# Mutating a minibinder against a bacterial mRNA interferase

The target is a bacterial mRNA interferase.

Target sequence: MAEIEIWRGDIVLVDLSGALGGEKKNDASIGARPCVVVQNDGGNRASPLTIVAPLNDAKQYKGYPTQVQVTPQDGVQKDCIVDCGHLRNIDRDARIQKWLGRLSAAAMTRVNEALKASLGL

Starting binder: SDDPDLYVQLLVLFNLLYVLLEEKGGDNTEKAKELIKRVKELVSQAMNSNNPEEYREIRKEIRKIIRELLS

A model of the two together, with the target as the first chain:
């Protein structure tokens, strides 16, 4: 099947159910979720796997440094949170169903800081 | 004893190093190339290992490299 070409900062619809392809075990999932691609683009070209951060309902904001608040001005459809505390390693071709958009550069800068926080940096 | 969180953390650390090196630019090119090469070697070792202790040690080394770049 034709693959969806993905780039860091893309917003993609991801099926988070079960484990697929070459992935390690995934947590139980209830279906497809919008996610932000956070893997570098060299890896996105060379690997069947990518790394995504899920988008969560804005109500789930708790002020953690791993949570990034984003709005439609950043490229999402509604106010939500990029959850850099629950990163997923996914099989790109098996899991990515649709390209939804692209996160603003300003939001991705904040995602970089949230990733540092989630890694103890 | 396969820990997906450790594996994902290694991949994210490698990805973050790449992003931070691109943001720094400038005169750090030769140092940056050496650090990227070292991290690629560490990631390769981790991908060929089924030892959780080795994963944790590699993660520590990658964190040290990233912290040097942030300083």
């Amino acid at each position: 099947m034709a693959e969806i070409e993905i780039w860091r900062g893309d917003i993609v619809l991801v099926d988070l159910s079960g484990a697929l392809g070459g992935e390690k075990k995934n947590d139980a999932s209830i279906g497809a979720r919008p996610c932000v691609v956070v893997q570098n683009d060299g890896g996105n070209r060379a690997s069947p796997l990518t790394i995504v951060a899920p988008l969560n309902d804005a109500k789930q904001y708790k002020g953690y440094p791993t949570q990034v608040q984003v709005t439609p001005q950043d490229g999402v459809q509604k106010d939500c949170i990029v959850d850099c505390g629950h990163l997923r390693n996914i099989d790109r071709d098996a899991r990515i169903q649709k390209w939804l958009g692209r996160l603003s550069a300003a939001a991705m800068t904040r995602v970089n800081e949230a990733l540092k926080a989630s890694l103890g940096l | 004893s396969d820990d997906p969180d450790l594996y994902v953390q290694l991949l994210v650390l490698f990805n973050l190093l790449y992003v931070l090196l691109e943001e720094k630019g400038g005169d750090n090119t030769e140092k940056a190339k050496e650090l990227i090469k070292r991290v690629k070697e560490l990631v390769s070792q981790a991908m060929n290992s089924n030892n959780p202790e080795e994963y944790r040690e590699i993660r520590k080394e990658i964190r040290k490299i990233i912290r040097e770049l942030l300083s």

Nothing here is measured in a lab: the structures and outcomes are all computed predictions.

## Step 1: Leu13 to Met and Tyr18 to Ile

The predicted effect on binding is favorable. Both sites are in the binder's first helix. Met13 rests against target Leu119, as leucine did, and Ile18 takes over the tyrosine's contact with target Asn40, which binder Val19 now reaches too. The new side chains may simply fit more comfortably, though neither can be credited alone. This variant becomes the parent, the design that further mutations build on.

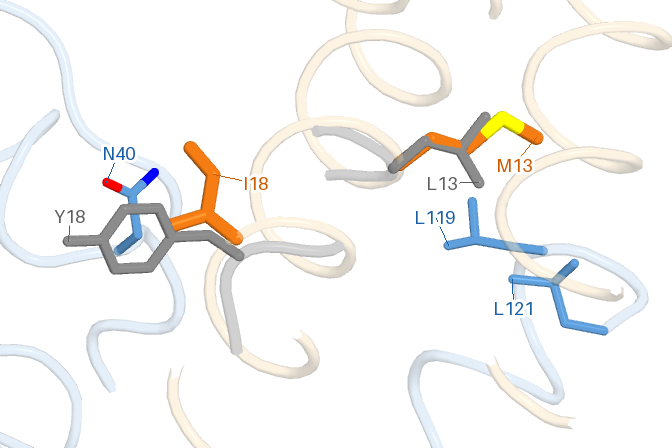
Leu13 to Met and Tyr18 to Ile near target Asn40, Leu119 and Leu121, with old side chains in gray, new ones in orange and the target's residues in blue. The close-ups each come from a single predicted structure, whose polar contacts are dashed; the text goes by what most predictions agree on, which may be fewer bonds.

## Step 2: Asn15 to Ser

Against the parent, this mutation likely wins on binding. Binder Asn15 lay against target Gln39 and hydrogen bonded to the side chain and backbone of Asn40. Serine gives up the backbone bond here but keeps the rest and nestles against Asn40. A shorter polar group may suit this loop of the target better. Ser15 is carried forward.

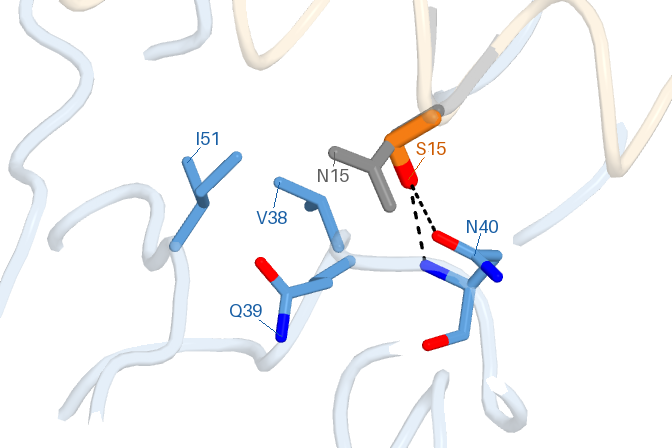
Asn15 to Ser, with target Val38, Gln39, Asn40 and Ile51.

## Step 3: Gln9 to Ala and Val12 to Leu

This variant is predicted to bind far worse. In the parent, both binder residues touch target Leu119, and Val12 also meets Ile51 and Leu87. The variant has no reliable placement on the target. Leucine may crowd this hydrophobic patch, or the loss of glutamine may matter. The parent stays.

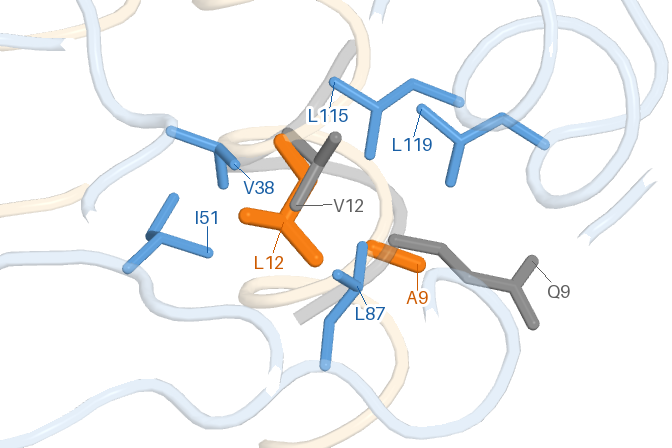
Val12 to Leu and Gln9 to Ala, with target Val38, Ile51, Leu87, Leu115 and Leu119.

## Step 4: Pro4 to Glu and Ile66 to Val

The variant is expected to bind less tightly than the parent. Binder Pro4 leaned on target Lys24, while glutamate finds no lasting partner. In the binder's third helix, the smaller Val66 still meets target Leu121. Binder Tyr7 and Leu70 lose touch with target Lys24 and Lys116 respectively, although binder Leu16 picks up target Leu115. Thinner packing could explain the drop, and the pair is discarded.

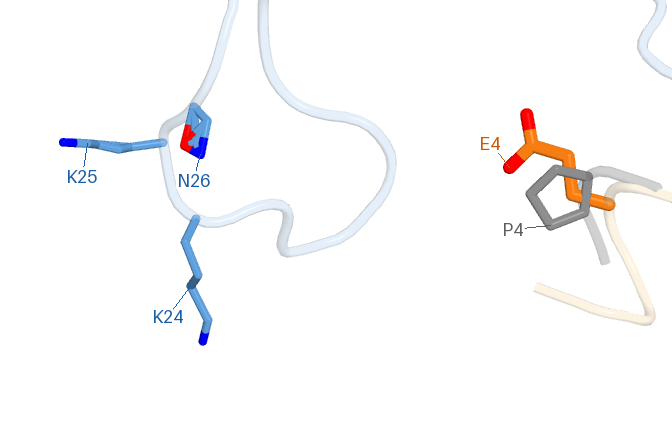
Pro4 to Glu, with target Lys24, Lys25 and Asn26.

## Step 5: Val8 to Asn, Leu11 to His and Arg67 to Lys

The computed effect on binding is strongly unfavorable. Binder position 8 trades a hydrophobic contact with target Leu87 for a hydrogen bond to Asn89, and position 11 remains marginal. Binder Lys67 lies against target Leu121 without arginine's bond to the Gly120 backbone. The new hydrogen bond apparently cannot repay the losses, and none of these mutations is kept.

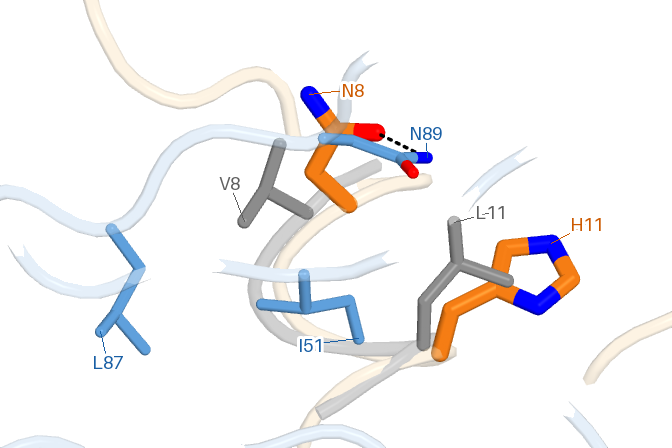
Val8 to Asn and Leu11 to His, with target Ile51, Leu87 and Asn89.

## Step 6: Pro4 to Glu, Val12 to Ala and Ala32 to Gly

Together, these likely beat the parent on binding. Binder Ala12 keeps target Leu119 but no longer reaches Ile51 or Leu87, while binder Leu16 gains target Leu115. Binder Glu4 only grazes the target, and position 32, in the second helix, has no steady contact before or after.

The contacts do not readily explain the gain. Since Glu4 also appeared in the losing step 4, a small residue at 12 is a plausible cause, but it is not isolated. All three mutations join the parent.

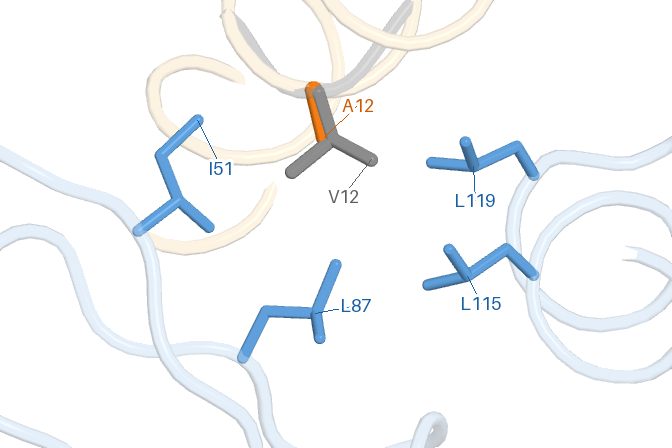
Val12 to Ala, with target Ile51, Leu87, Leu115 and Leu119.

## Step 7: Ala12 to Asn

With this mutation, the interface is predicted to be much weaker. Binder Ala12 sat against target Leu119, and with asparagine there is no trustworthy bound arrangement. A larger, polar amide probably fits poorly among nonpolar side chains, where it would shed water without finding hydrogen bond partners. Alanine stays.

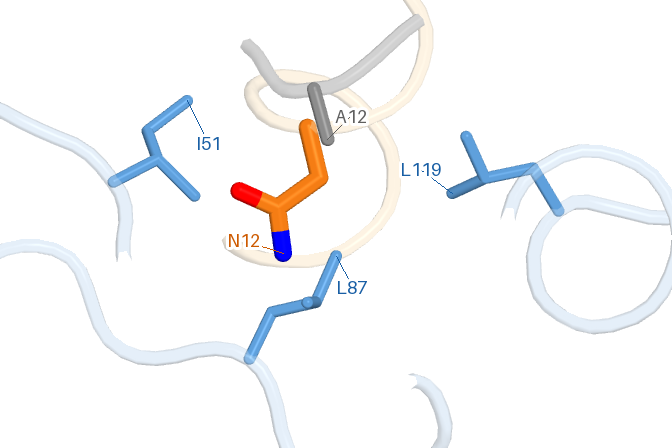
Ala12 to Asn, laid onto the earlier design's pose, with target Ile51, Leu87 and Leu119.

## Step 8: Tyr7 to Ser and Ser15 to Asn

This variant is modelled as binding far less tightly than the parent. Binder Tyr7 only brushed target Asn89, and serine makes no stable contact there. Binder Ser15 by now hydrogen bonds to both the side chain and backbone of target Asn40, and asparagine loses the backbone bond. The result agrees with step 2's preference for serine, although removing the tyrosine may contribute. Both mutations are dropped.

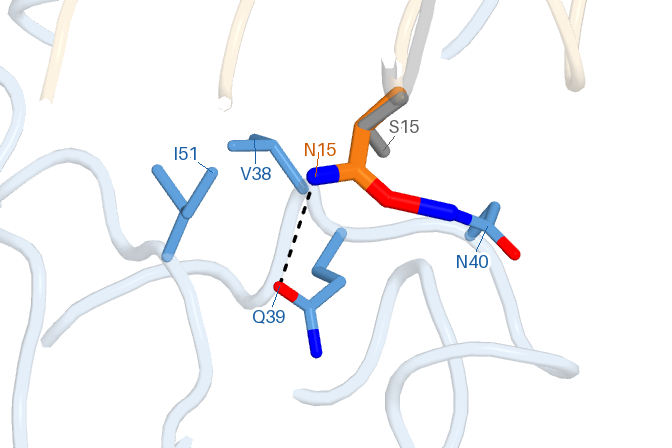
Ser15 to Asn, with target Val38, Gln39, Asn40 and Ile51.

## Step 9: Leu20 to Tyr

The predicted effect on binding is neutral. Tyrosine lies against target Lys116 just as binder Leu20 did, while binder Glu23 loses its hydrogen bond to target Asn112. Either side chain can cover a lysine's hydrocarbon stem, which may explain the tolerance. The parent keeps leucine.

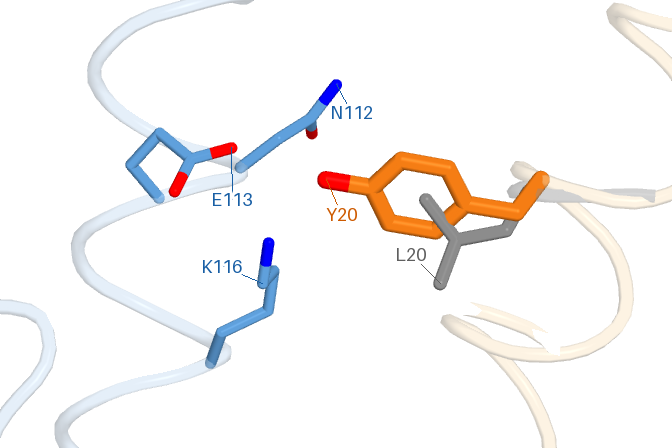
Leu20 to Tyr, with target Asn112, Glu113 and Lys116.

## Step 10: Leu16 to Lys and Ile66 to Tyr

This pair likely loses to the parent on binding, by a wide margin. Binder Leu16 was seated against target Leu115 and Lys116, and binder Ile66 against target Leu121. The variant cannot be placed with confidence. Lysine brings positive charge to a nonpolar contact beside another lysine, and tyrosine adds bulk, so either could be responsible. Neither is kept.

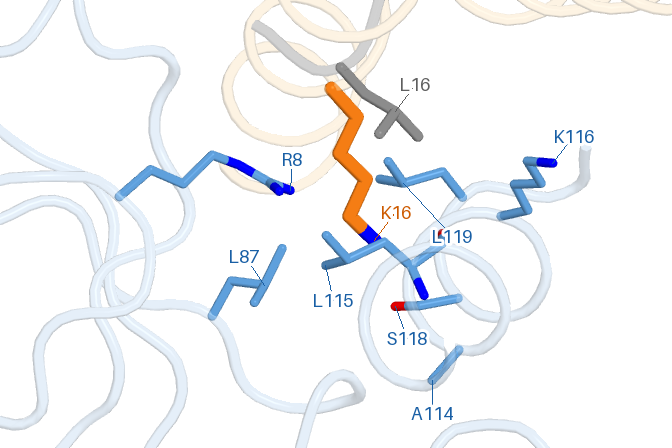
Leu16 to Lys, laid onto the earlier design's pose, with target Arg8, Leu87, Ala114, Leu115, Lys116, Ser118 and Leu119.

## Step 11: Asp2 to Met, Tyr7 to Ala and Leu16 to Phe

The variant is predicted to bind much worse, and no dependable complex emerges. Binder Asp2, in a loop, had no steady partner and Tyr7 scarcely met the target, so suspicion falls on position 16. Phenylalanine is hydrophobic, but its ring may be too large for the space by target Leu115 and Lys116. However, Tyr7 was also replaced in step 8's large drop, so it cannot be cleared. The parent is unchanged.

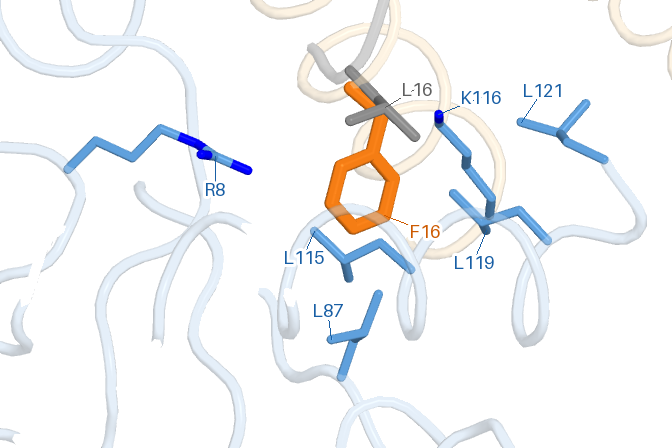
Leu16 to Phe, laid onto the earlier design's pose, with target Arg8, Leu87, Leu115, Lys116, Leu119 and Leu121.

## Step 12: Thr29 to Ser and Arg63 to Gln

This variant is expected to bind more tightly than the parent. Binder position 29 is in a loop, with no regular target contact either way. Binder Gln63 keeps arginine's hydrogen bond to the target Leu119 backbone and its contact with Leu121, but lets go of Gly120. Elsewhere, binder Val8 gains target Asn89 and binder Leu20 gains target Asn112, while binder Leu70 leaves target Lys116.

A shorter, neutral hydrogen bond donor may let the binder settle better, though the two mutations are not tested apart. Both are carried forward.

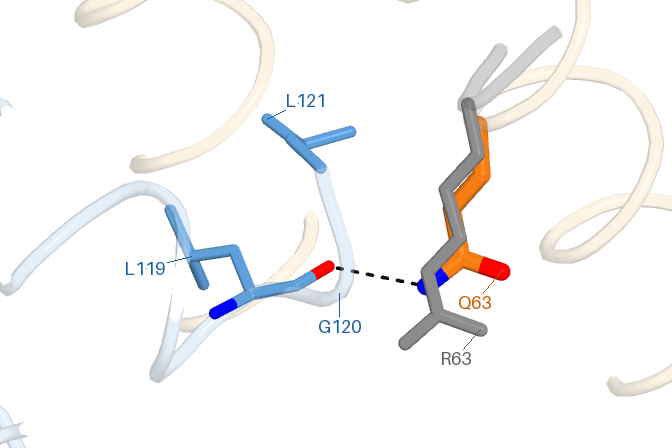
Arg63 to Gln, with target Leu119, Gly120 and Leu121.

## Step 13: Val8 to Asn and Leu11 to His

The modelled effect on binding is sharply unfavorable. In this parent, binder Val8 is tucked against target Ile51, Leu87, Arg88 and Asn89, whereas asparagine only skims Leu87 and Asn89. Binder position 11 is peripheral with either residue. Arg67 is intact this time, so the lysine from step 5 is not needed for a large drop. The parent stands.

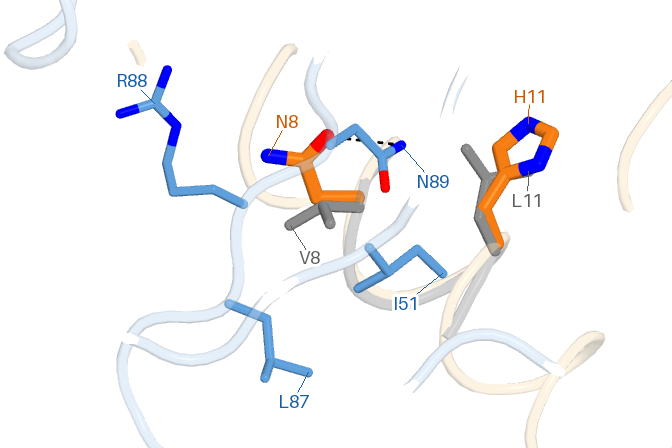
Val8 to Asn and Leu11 to His, with target Ile51, Leu87, Arg88 and Asn89.

## Step 14: Val8 to Asn and Arg67 to Lys

Against the parent, this pair likely loses heavily on binding. Binder Lys67 preserves the bond to the target Gly120 backbone here and adds contact with Leu121, but binder Asn8 retains only a faint touch on target Asn89. Asparagine at 8 is common to steps 5, 13 and 14, making the lost valine packing the likeliest cause. The pair is set aside.

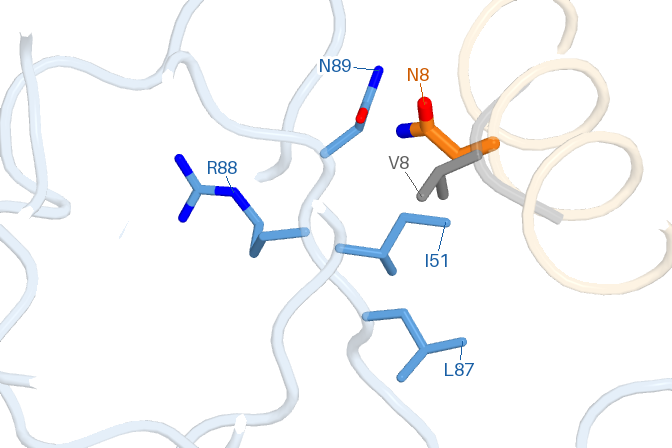
Val8 to Asn, with target Ile51, Leu87, Arg88 and Asn89.

## Step 15: Val8 to Asp

The interface is predicted to be far weaker. Binder Val8's snug fit gives way to no credible placement at all, and this single mutation isolates the position. Target Arg88 might seem an inviting partner for aspartate, but burying a charge against Ile51 and Leu87 probably costs too much. Valine stays.

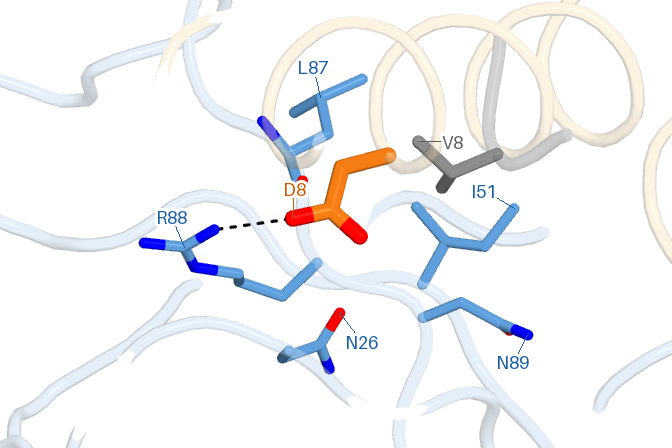
Val8 to Asp, with target Asn26, Ile51, Leu87, Arg88 and Asn89.

## Step 16: Gln9 to Arg

The variant is predicted to bind about as tightly as the parent. Binder Arg9 keeps glutamine's contact with target Leu119 and adds hydrogen bonds to the Ser118 side chain and the backbones of Gly85 and Ser118. Those bonds may only offset the cost of ordering a long side chain and stripping away its water. Glutamine is retained.

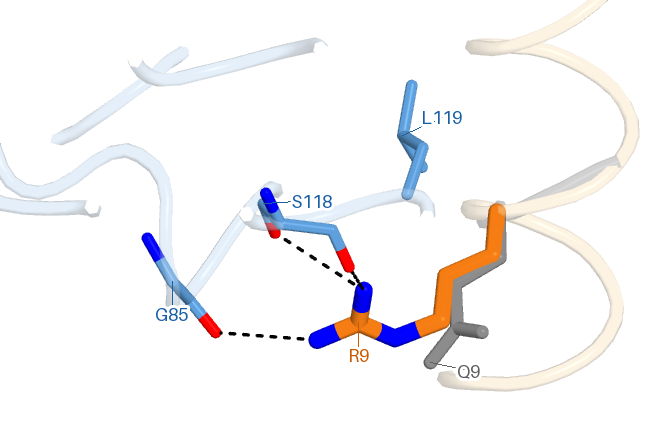
Gln9 to Arg, with target Gly85, Ser118 and Leu119.

## What this target wants from a binder

The best design is the one from step 12. It has a confidently modelled interface and is predicted to bind far better than the start.

Final binder: SDDEDLYVQLLAMFSLLIVLLEEKGGDNSEKGKELIKRVKELVSQAMNSNNPEEYREIRKEIQKIIRELLS

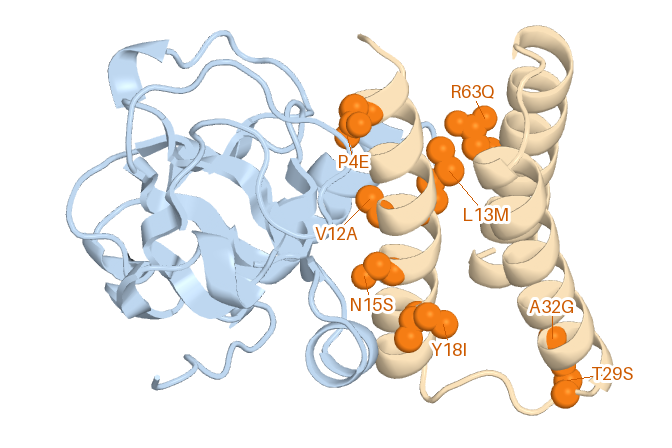
The final complex, with the target in pale blue, the binder in pale orange and side chains that differ from the start as orange spheres.

The predictions favor a first helix that presents modestly sized nonpolar side chains. Binder Val8 fits against target Ile51 and Leu87, Ala12 and Met13 meet target Leu119, and Leu16 lies along target Leu115 and Lys116. On the polar side, a small Ser15 hydrogen bonds to target Asn40, with binder Ile18 and Val19 packed alongside.

The third helix holds the end of the target chain. Binder Gln63 and Arg67 donate hydrogen bonds to its backbone, and Ile66 covers target Leu121. Binder positions 9 and 20 look more forgiving, accepting arginine and tyrosine respectively.

The clearest thing to avoid is a polar or charged replacement like Asp at binder position 8 or Asn at 12. Extra bulk at 12, bulk or charge at 16, and replacing Tyr7 or Ile66 also look risky, though that evidence comes from combined mutations. Added hydrogen bonds alone do not promise better predicted binding.